Engineer: The target is a MORN repeat protein from Chryseobacterium, possibly just one domain of it, and the binder is a helical minibinder of 74 residues.

Target sequence: MKYFFLVFFLAITSCISDENLRLQSNSKYQGNYIGNFKGDLSGEIKFNVSDTGNMEGTIYYTTSNISESISGYVMISGKFDATTKAGLSFSGYLNDKSMNGKWTKGNLTGNYEFYKK

Starting binder: SIRRLLRKAQRAPDSPEALRRIRREVRRAARRVERRVSGNITKARLIRRMRKGISSDTEKLDLVSPAQYLLRQQ

Structure prediction before any mutation:
């Protein structure tokens, strides 16, 4: 079988459109996550990661019974960054197991642990 | 435009010059979007952290996601 038509056909089908600019390569991080954070503040976190790498979720502070929204993004490498309106921030790398790292809020700091459900 | 920048990042050759240019362009775009969304403190904070996190060692794969995020904020 001649592969000339296959190679030529693939080259022709590489046409550019605005819809083709959407990147779906973050799909391996897609899903629901739960976790906790401890240190100068303590609480729980739940968030979803979309197939485009958007993070959205809720933080619940266990000592004050206050919740707030958290937003962020995940890079193709798994590197993520997320923050709340109040300035609570998380960064690190997502994976299929447990994720550990440090959080900050101004001068306050501590550790977090997340799990993919 | 950021749409063109996303295309450049997706298609960039692995040459050092091309990557340096794309890093600079993504940082510049991030600064523009940060100013535009300054009324949304969460978005502005994320974009500022994104801009400051792009270094001379940032790989191509880690430039595509920032460009995509910036495009969605317009």
């Amino acid at each position: 079988m001649k592969y000339f038509f296959l190679v030529f056909f693939l080259a022709i089908t590489s046409c550019i459109s605005d819809e083709n600019l959407r990147l779906q390569s973050n799909s391996k991080y897609q899903g629901n996550y739960i976790g906790n954070f401890k240190g100068d503040l303590s609480g729980e976190i739940k968030f979803n990661v979309s197939d485009t790498g958007n993070m959205e979720g809720t933080i619940y502070y266990t000592t004050s019974n206050i919740s707030e929204s958290i937003s962020g993004y995940v890079m193709i490498s798994g590197k993520f960054d997320a923050t709340t309106k109040a300035g609570l921030s998380f960064s690190g790398y997502l994976n299929d197991k447990s994720m550990n790292g440090k959080w900050t809020k101004g001068n306050l700091t501590g550790n977090y642990e997340f799990y993919k459900k | 435009s950021i749409r063109r920048l996303l295309r450049k990042a997706q298609r960039a050759p692995d040459s050092p010059e091309a990557l340096r240019r794309i890093r600079r362009e993504v940082r510049r775009a991030a600064r523009r979007v940060e100013r535009r969304v300054s009324g949304n403190i969460t978005k502005a904070r994320l974009i500022r952290r994104m801009r400051k996190g792009i270094s001379s060692d940032t790989e191509k794969l880690d430039l595509v996601s920032p460009a995509q995020y910036l495009l969605r904020q317009q």

Where does the binder sit?

Analyst: Mainly across the target's strands and neighbouring loops. Binder helix 3 lies along target Ser71 to Tyr73 and Asp81 to Lys85. Helix 4 covers target Met75 to Ser77 and reaches Thr52 and Asn54, while helix 1 meets target Ile16 and Leu21. All structures and changes in binding here are computed, and none is measured.

Engineer: Each mutant is compared with the incumbent, the best design so far. What do R3L, R49M and P66N do together?

Analyst: They are predicted to weaken binding greatly, and the mutant has no reliable placement on the target. In the starting binder, Arg3 only grazes target Asp18 and Pro66 grazes target Met75, but Arg49 forms a salt bridge with target Asp81. Methionine cannot supply that charge, which makes R49M a suspect, though the three effects can't be separated.

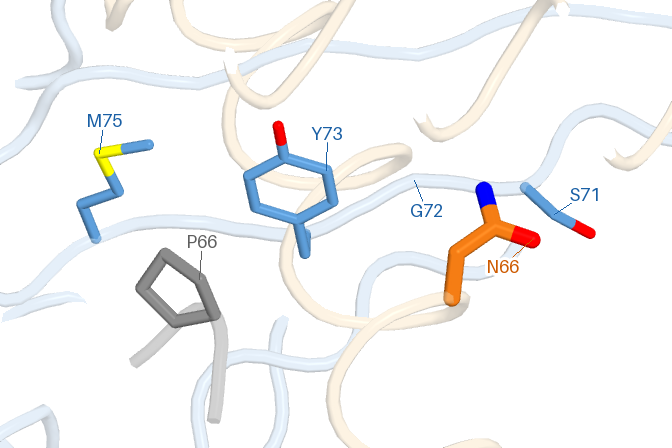
P66N overlaid on the earlier pose near target Ser71, Gly72, Tyr73 and Met75, with the old side chain gray, the new one orange and target residues blue. Throughout, dashed lines are the polar contacts of just the one model drawn; the text follows the consensus of the predictions, so the two can differ.

Engineer: What about R45N, in helix 3?

Analyst: That mutant is far less likely to bind, by the model. Binder Arg45 rests against target Thr83 and hydrogen-bonds to the backbone of Thr84. The shorter asparagine may not reach, but with no trustworthy pose that is only an inference.

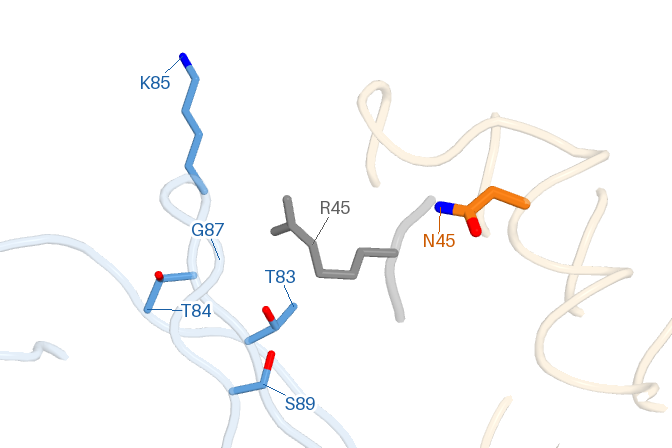
R45N overlaid on the earlier pose beside target Thr83, Thr84 and Lys85.

Engineer: And L61E, in helix 4?

Analyst: It is expected to be a much weaker binder, again without a dependable pose. Binder Leu61 lies against target Ile76, so a hydrophobic partner gives way to a charged one. That could be costly in this starting design.

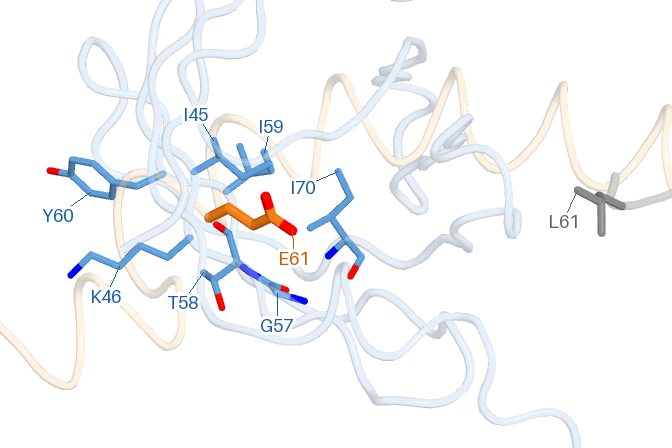
L61E overlaid on the earlier pose, with target Ile45, Ile59, Tyr60 and Ile70 drawn.

Engineer: Suppose L61E comes with E59P and R72Q.

Analyst: The modelled interface improves, and this mutant becomes the incumbent. Binder position 59, in a loop, has no lasting target contact before or after. Glu61 gives up target Ile76 and just brushes Ser77. Gln72 keeps the arginine's hydrogen bond to target Thr52 but drops the one to Asn54. Elsewhere, binder Arg45 gains contact with target Gly87, and binder Gln68 with target Gln24. No single mutation can take the credit, but the effect of Glu61 evidently depends on its company.

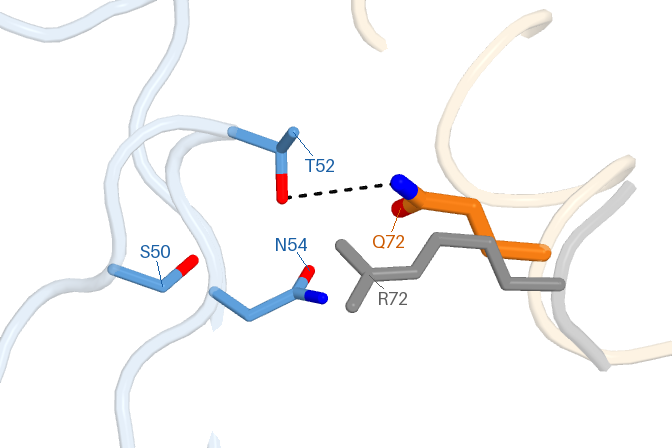
R72Q beside target Ser50, Thr52 and Asn54.

Engineer: How does P66Q fare, in helix 4?

Analyst: It is predicted to boost binding greatly, so it is carried forward. Both proline and glutamine touch target Met75, and the contact changes lie elsewhere. Binder Arg49 gains target Ser89, binder Met50 gains target Met75, and binder Glu61 settles against target Ile76, while binder Leu46 leaves target Thr83. Proline lacks the backbone NH that a helix uses for hydrogen bonding, so replacing it may let helix 4 seat better.

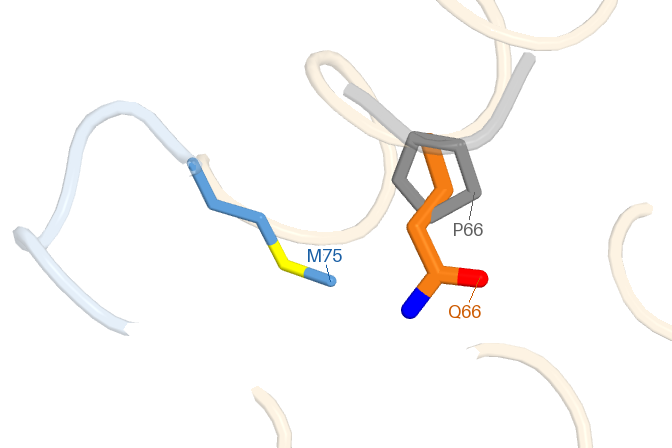
P66Q next to target Met75.

Engineer: Staying in that helix, what does D62I do?

Analyst: Binding is predicted to diminish sharply, and no convincing pose remains. Binder Asp62 sits against target Met75 and hydrogen-bonds to both the side chain and backbone of Ser77. Isoleucine is similar in size but has no side-chain oxygen to accept those bonds, which probably matters.

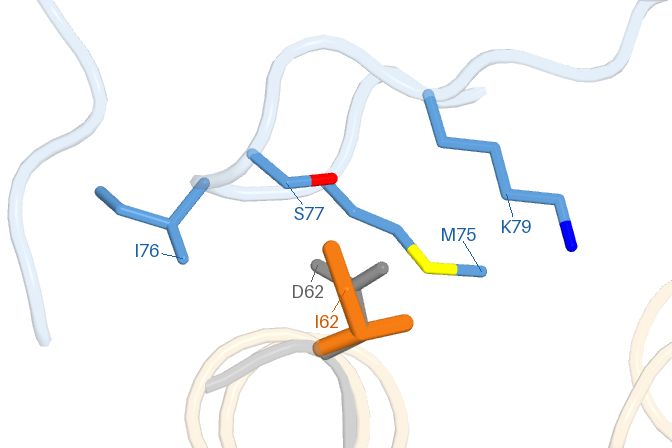
D62I overlaid on the earlier pose near target Met75, Ile76, Ser77 and Lys79.

Engineer: Back in helix 3, what about R45S?

Analyst: The mutant is expected to be a weaker binder. Serine scarcely reaches target Thr83 and loses the arginine's bond to the Thr84 backbone. Binder Ile41 and Thr42 also lose their hold on target Lys85, suggesting that this end of the helix loosens.

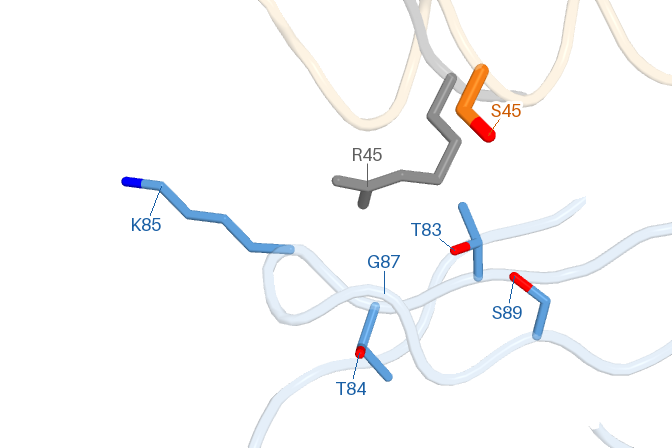
R45S beside target Thr83, Thr84 and Lys85.

Engineer: And R3V, in helix 1?

Analyst: Predicted binding is essentially unchanged, so the incumbent stays. Valine touches target Leu21 just as arginine does, so the charge seems dispensable. Elsewhere, binder Leu46 gains contacts, while a few others slip, including binder Asp62's bond to the target Ser77 backbone.

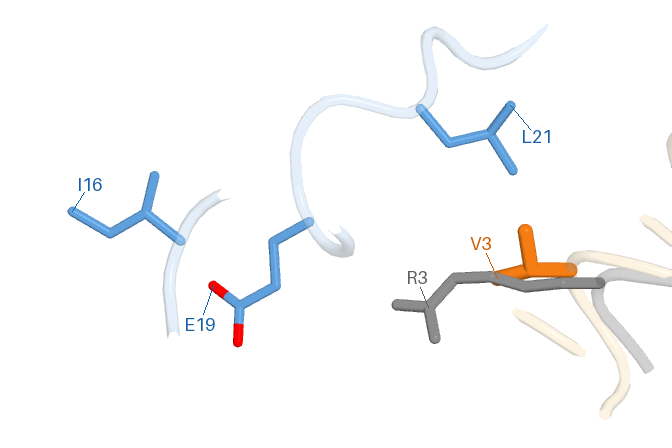
R3V near target Ile16, Glu19 and Leu21.

Engineer: What happens with L46H, in helix 3?

Analyst: The modelled interface deteriorates severely. Binder Leu46 lies against target Gly72 and Asp81. Histidine keeps Gly72, leaves Asp81 and adds hydrogen bonds to target Ser71 and Thr83. However, binder Thr42 loses its contact with target Thr83, and binder Met50 with target Tyr73. The rigid polar ring may displace its neighbours at a cost that the new bonds don't repay.

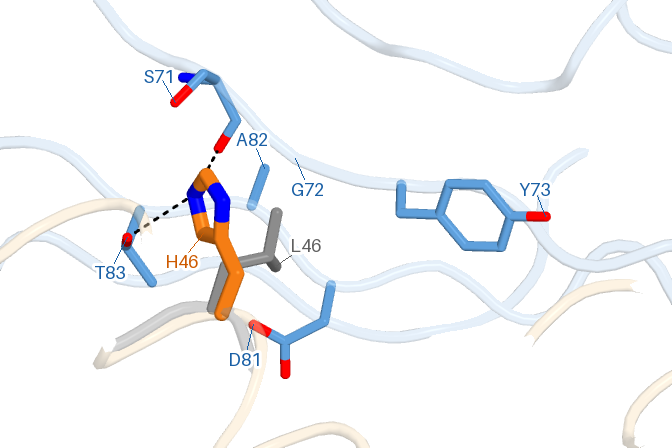
L46H among target Ser71, Gly72, Asp81 and Thr83.

Engineer: How about an acid, R45D?

Analyst: It is predicted to weaken binding. Aspartate still contacts target Thr83, but the bond to the Thr84 backbone goes, as does binder Thr42's bond to the target Lys85 backbone. A carboxylate cannot donate hydrogen bonds as arginine does, which may explain the loss.

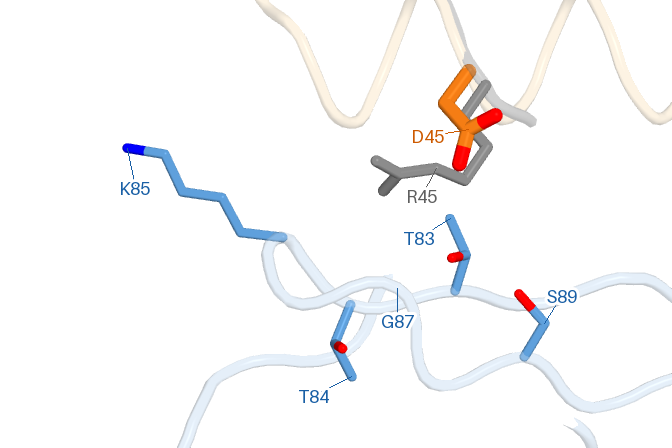
R45D beside target Thr83, Thr84 and Lys85.

Engineer: What does Y69F do, in helix 4?

Analyst: The mutant is about as likely to bind as the incumbent, by the model, and isn't kept. Either ring lies against target Tyr73, so the binder's hydroxyl appears to add little. Binder Ser65 loses a backbone bond to that tyrosine, while binder Leu46 makes broader contact.

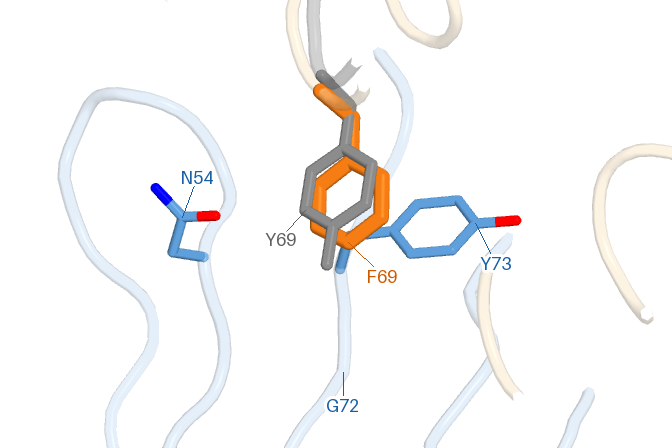
Y69F near target Asn54, Gly72 and Tyr73.

Engineer: And the longer acid, R45E?

Analyst: This one is less likely to bind, by the model. Glutamate only skims target Thr83 and makes no bond to Thr84, and binder Ile41 comes away from target Lys85. Binder Leu46 picks up contacts, apparently without compensating. Extra length doesn't seem to make an acid suit this spot.

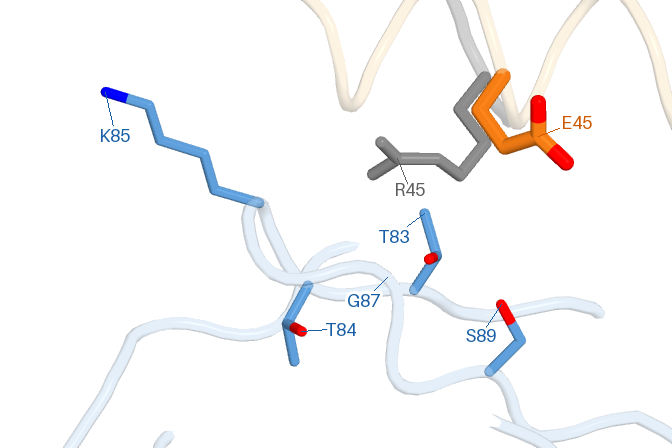
R45E beside target Thr83, Thr84 and Lys85.

Engineer: What does R45N do in the present incumbent?

Analyst: Predicted binding holds about level, and Arg45 stays. Asparagine hardly touches target Thr83 and loses the Thr84 bond, although binder Thr42 now leans on target Thr84. So that bond is not essential here. The same mutation has a large predicted cost in the starting design, and perhaps the revised helix 4 makes the binder more tolerant. The contacts don't clearly explain why asparagine fares better than serine or the acids.

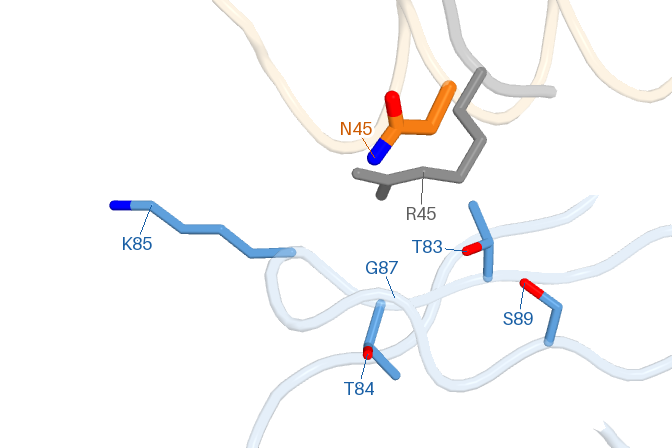
R45N beside target Thr83, Thr84, Lys85 and Gly87.

Engineer: What about Q10P, in helix 1?

Analyst: The modelled interface neither improves nor deteriorates appreciably, so the incumbent stands. Binder Gln10 hydrogen-bonds to the backbone of target Arg22, whereas proline makes no persistent contact. That bond seems to contribute little.

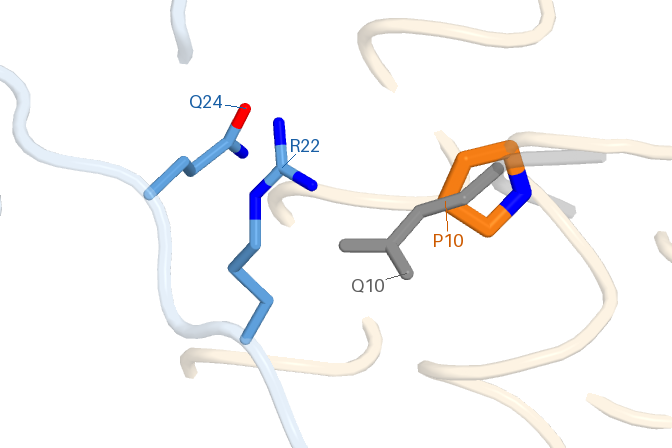
Q10P near target Arg22 and Gln24.

Engineer: And D62A?

Analyst: Expect a much weaker binder. Alanine loses both bonds to target Ser77 and only brushes Met75, and binder Ser65 loses its backbone bond to target Tyr73. Since small alanine and bulkier isoleucine both do badly, the likely cause is the missing carboxylate of binder Asp62.

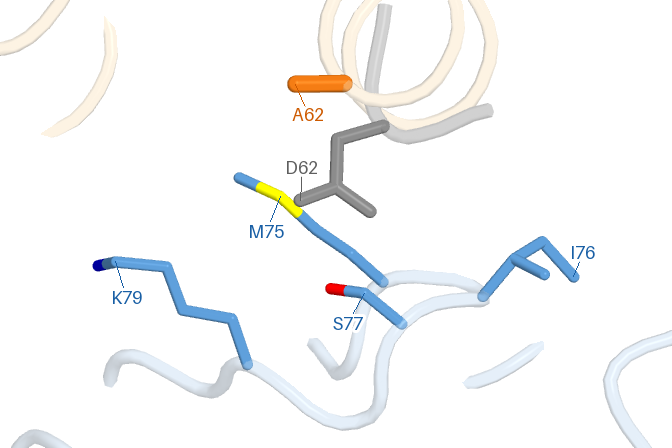
D62A near target Met75, Ile76, Ser77 and Lys79.

Engineer: How does L46I compare?

Analyst: It is predicted to diminish binding. Isoleucine keeps target Gly72 but trades Asp81 for Ser71 and Thr83, and binder Gln68 loses contact with target Gln24. Isoleucine is as hydrophobic as leucine but branches closer to the backbone. Taken with histidine, that suggests shape matters where the helix lies over the target's glycine.

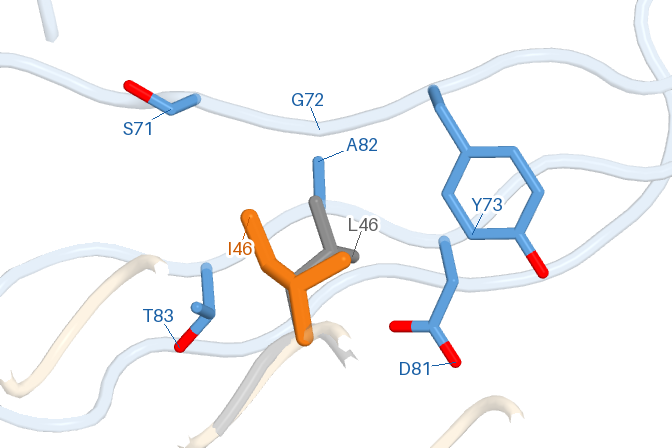
L46I among target Ser71, Gly72, Asp81 and Thr83.

Engineer: What if T42E, R45N and Y69F are combined?

Analyst: The modelled interface deteriorates. Binder Thr42 contacts target Thr83 and bonds to the Lys85 backbone. Glu42 instead bonds to target Ser71, while touching Thr84 and Lys85. Binder Asn45 makes only glancing contact with target Thr83 to Lys85, and binder Phe69 stays on target Tyr73. R45N and Y69F are each about neutral in this incumbent, which points to T42E, though the combination could be responsible.

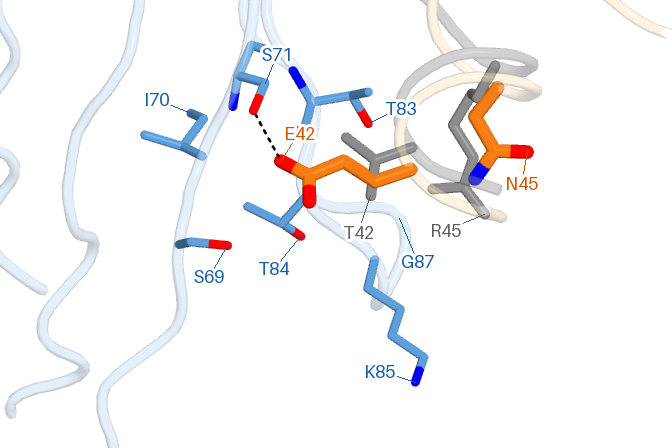
T42E and R45N near target Ser71, Thr83, Thr84 and Lys85.

Engineer: What does M50L do, in helix 3?

Analyst: It is predicted to strengthen binding, and it becomes the incumbent. Binder Met50 touches target Tyr73 and Met75, while leucine keeps only Tyr73. Binder Gln66 also leaves target Met75, but binder Thr42 gains target Thr84, and binder Ser65 gains a hydrogen bond to target Gln24. The more compact, less flexible leucine may fit the aromatic ring better and let the helices settle.

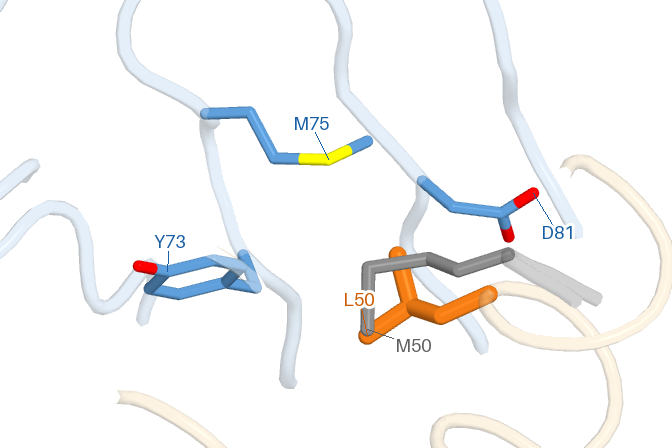
M50L beside target Tyr73, Met75 and Asp81.

Engineer: And R3L alone?

Analyst: It is expected to be neither a stronger nor a weaker binder, so Arg3 stays. Leucine moves from target Leu21 to Glu19. Binder Leu6 also leaves target Leu21, and binder Ser65 loses its bond to target Gln24. As with valine, position 3 seems to have little influence.

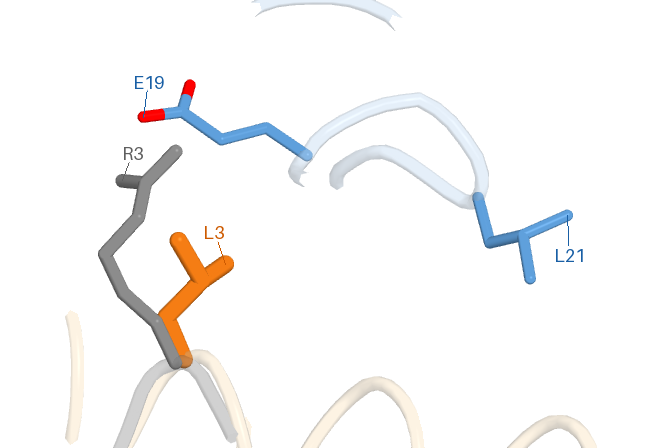
R3L near target Glu19 and Leu21.

Engineer: Which design comes out best overall?

Analyst: The one carrying M50L, E59P, L61E, P66Q and R72Q. It is far more likely to bind than the starting design, by the model, and its interface is predicted with confidence.

Final binder: SIRRLLRKAQRAPDSPEALRRIRREVRRAARRVERRVSGNITKARLIRRLRKGISSDTPKEDLVSQAQYLLQQQ

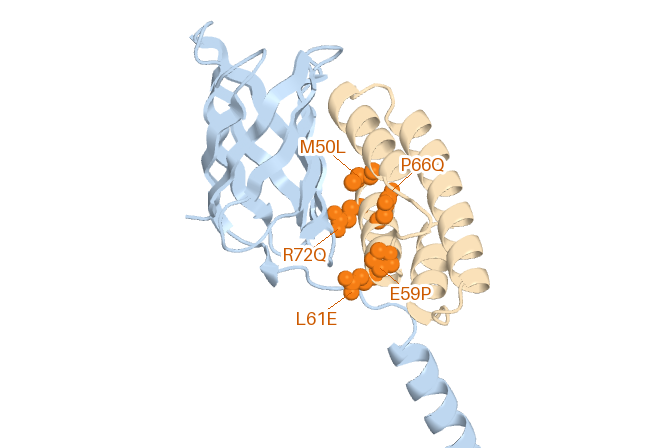
The whole final complex, with the target pale blue, the binder pale orange and the side chains that differ from the start as orange spheres.

Engineer: So what does this target want from a binder?

Analyst: The predictions favor an interface carried by helices 3 and 4. In helix 3, they favor leucine at binder position 46 over target Gly72, and leucine at 50 against target Tyr73. Binder Thr42 and Arg45 hydrogen-bond to the target backbone at Thr84 and Lys85, although asparagine can stand in at 45 once helix 4 is revised. Binder Arg49 pairs with target Asp81 and looks worth keeping, but is never changed alone.

In helix 4, they favor aspartate at 62 to bond with target Ser77, and glutamine over proline at 66. Either tyrosine or phenylalanine serves at 69 against target Tyr73. Pro59, Glu61 and Gln72 are supported only as a group, and binder positions 3 and 10 look tolerant.

The predictions argue against nonpolar replacements at 62, histidine or isoleucine at 46, serine or acids at 45, and possibly glutamate at 42. Added hydrogen bonds don't appear to help when they come at the expense of neighbouring contacts.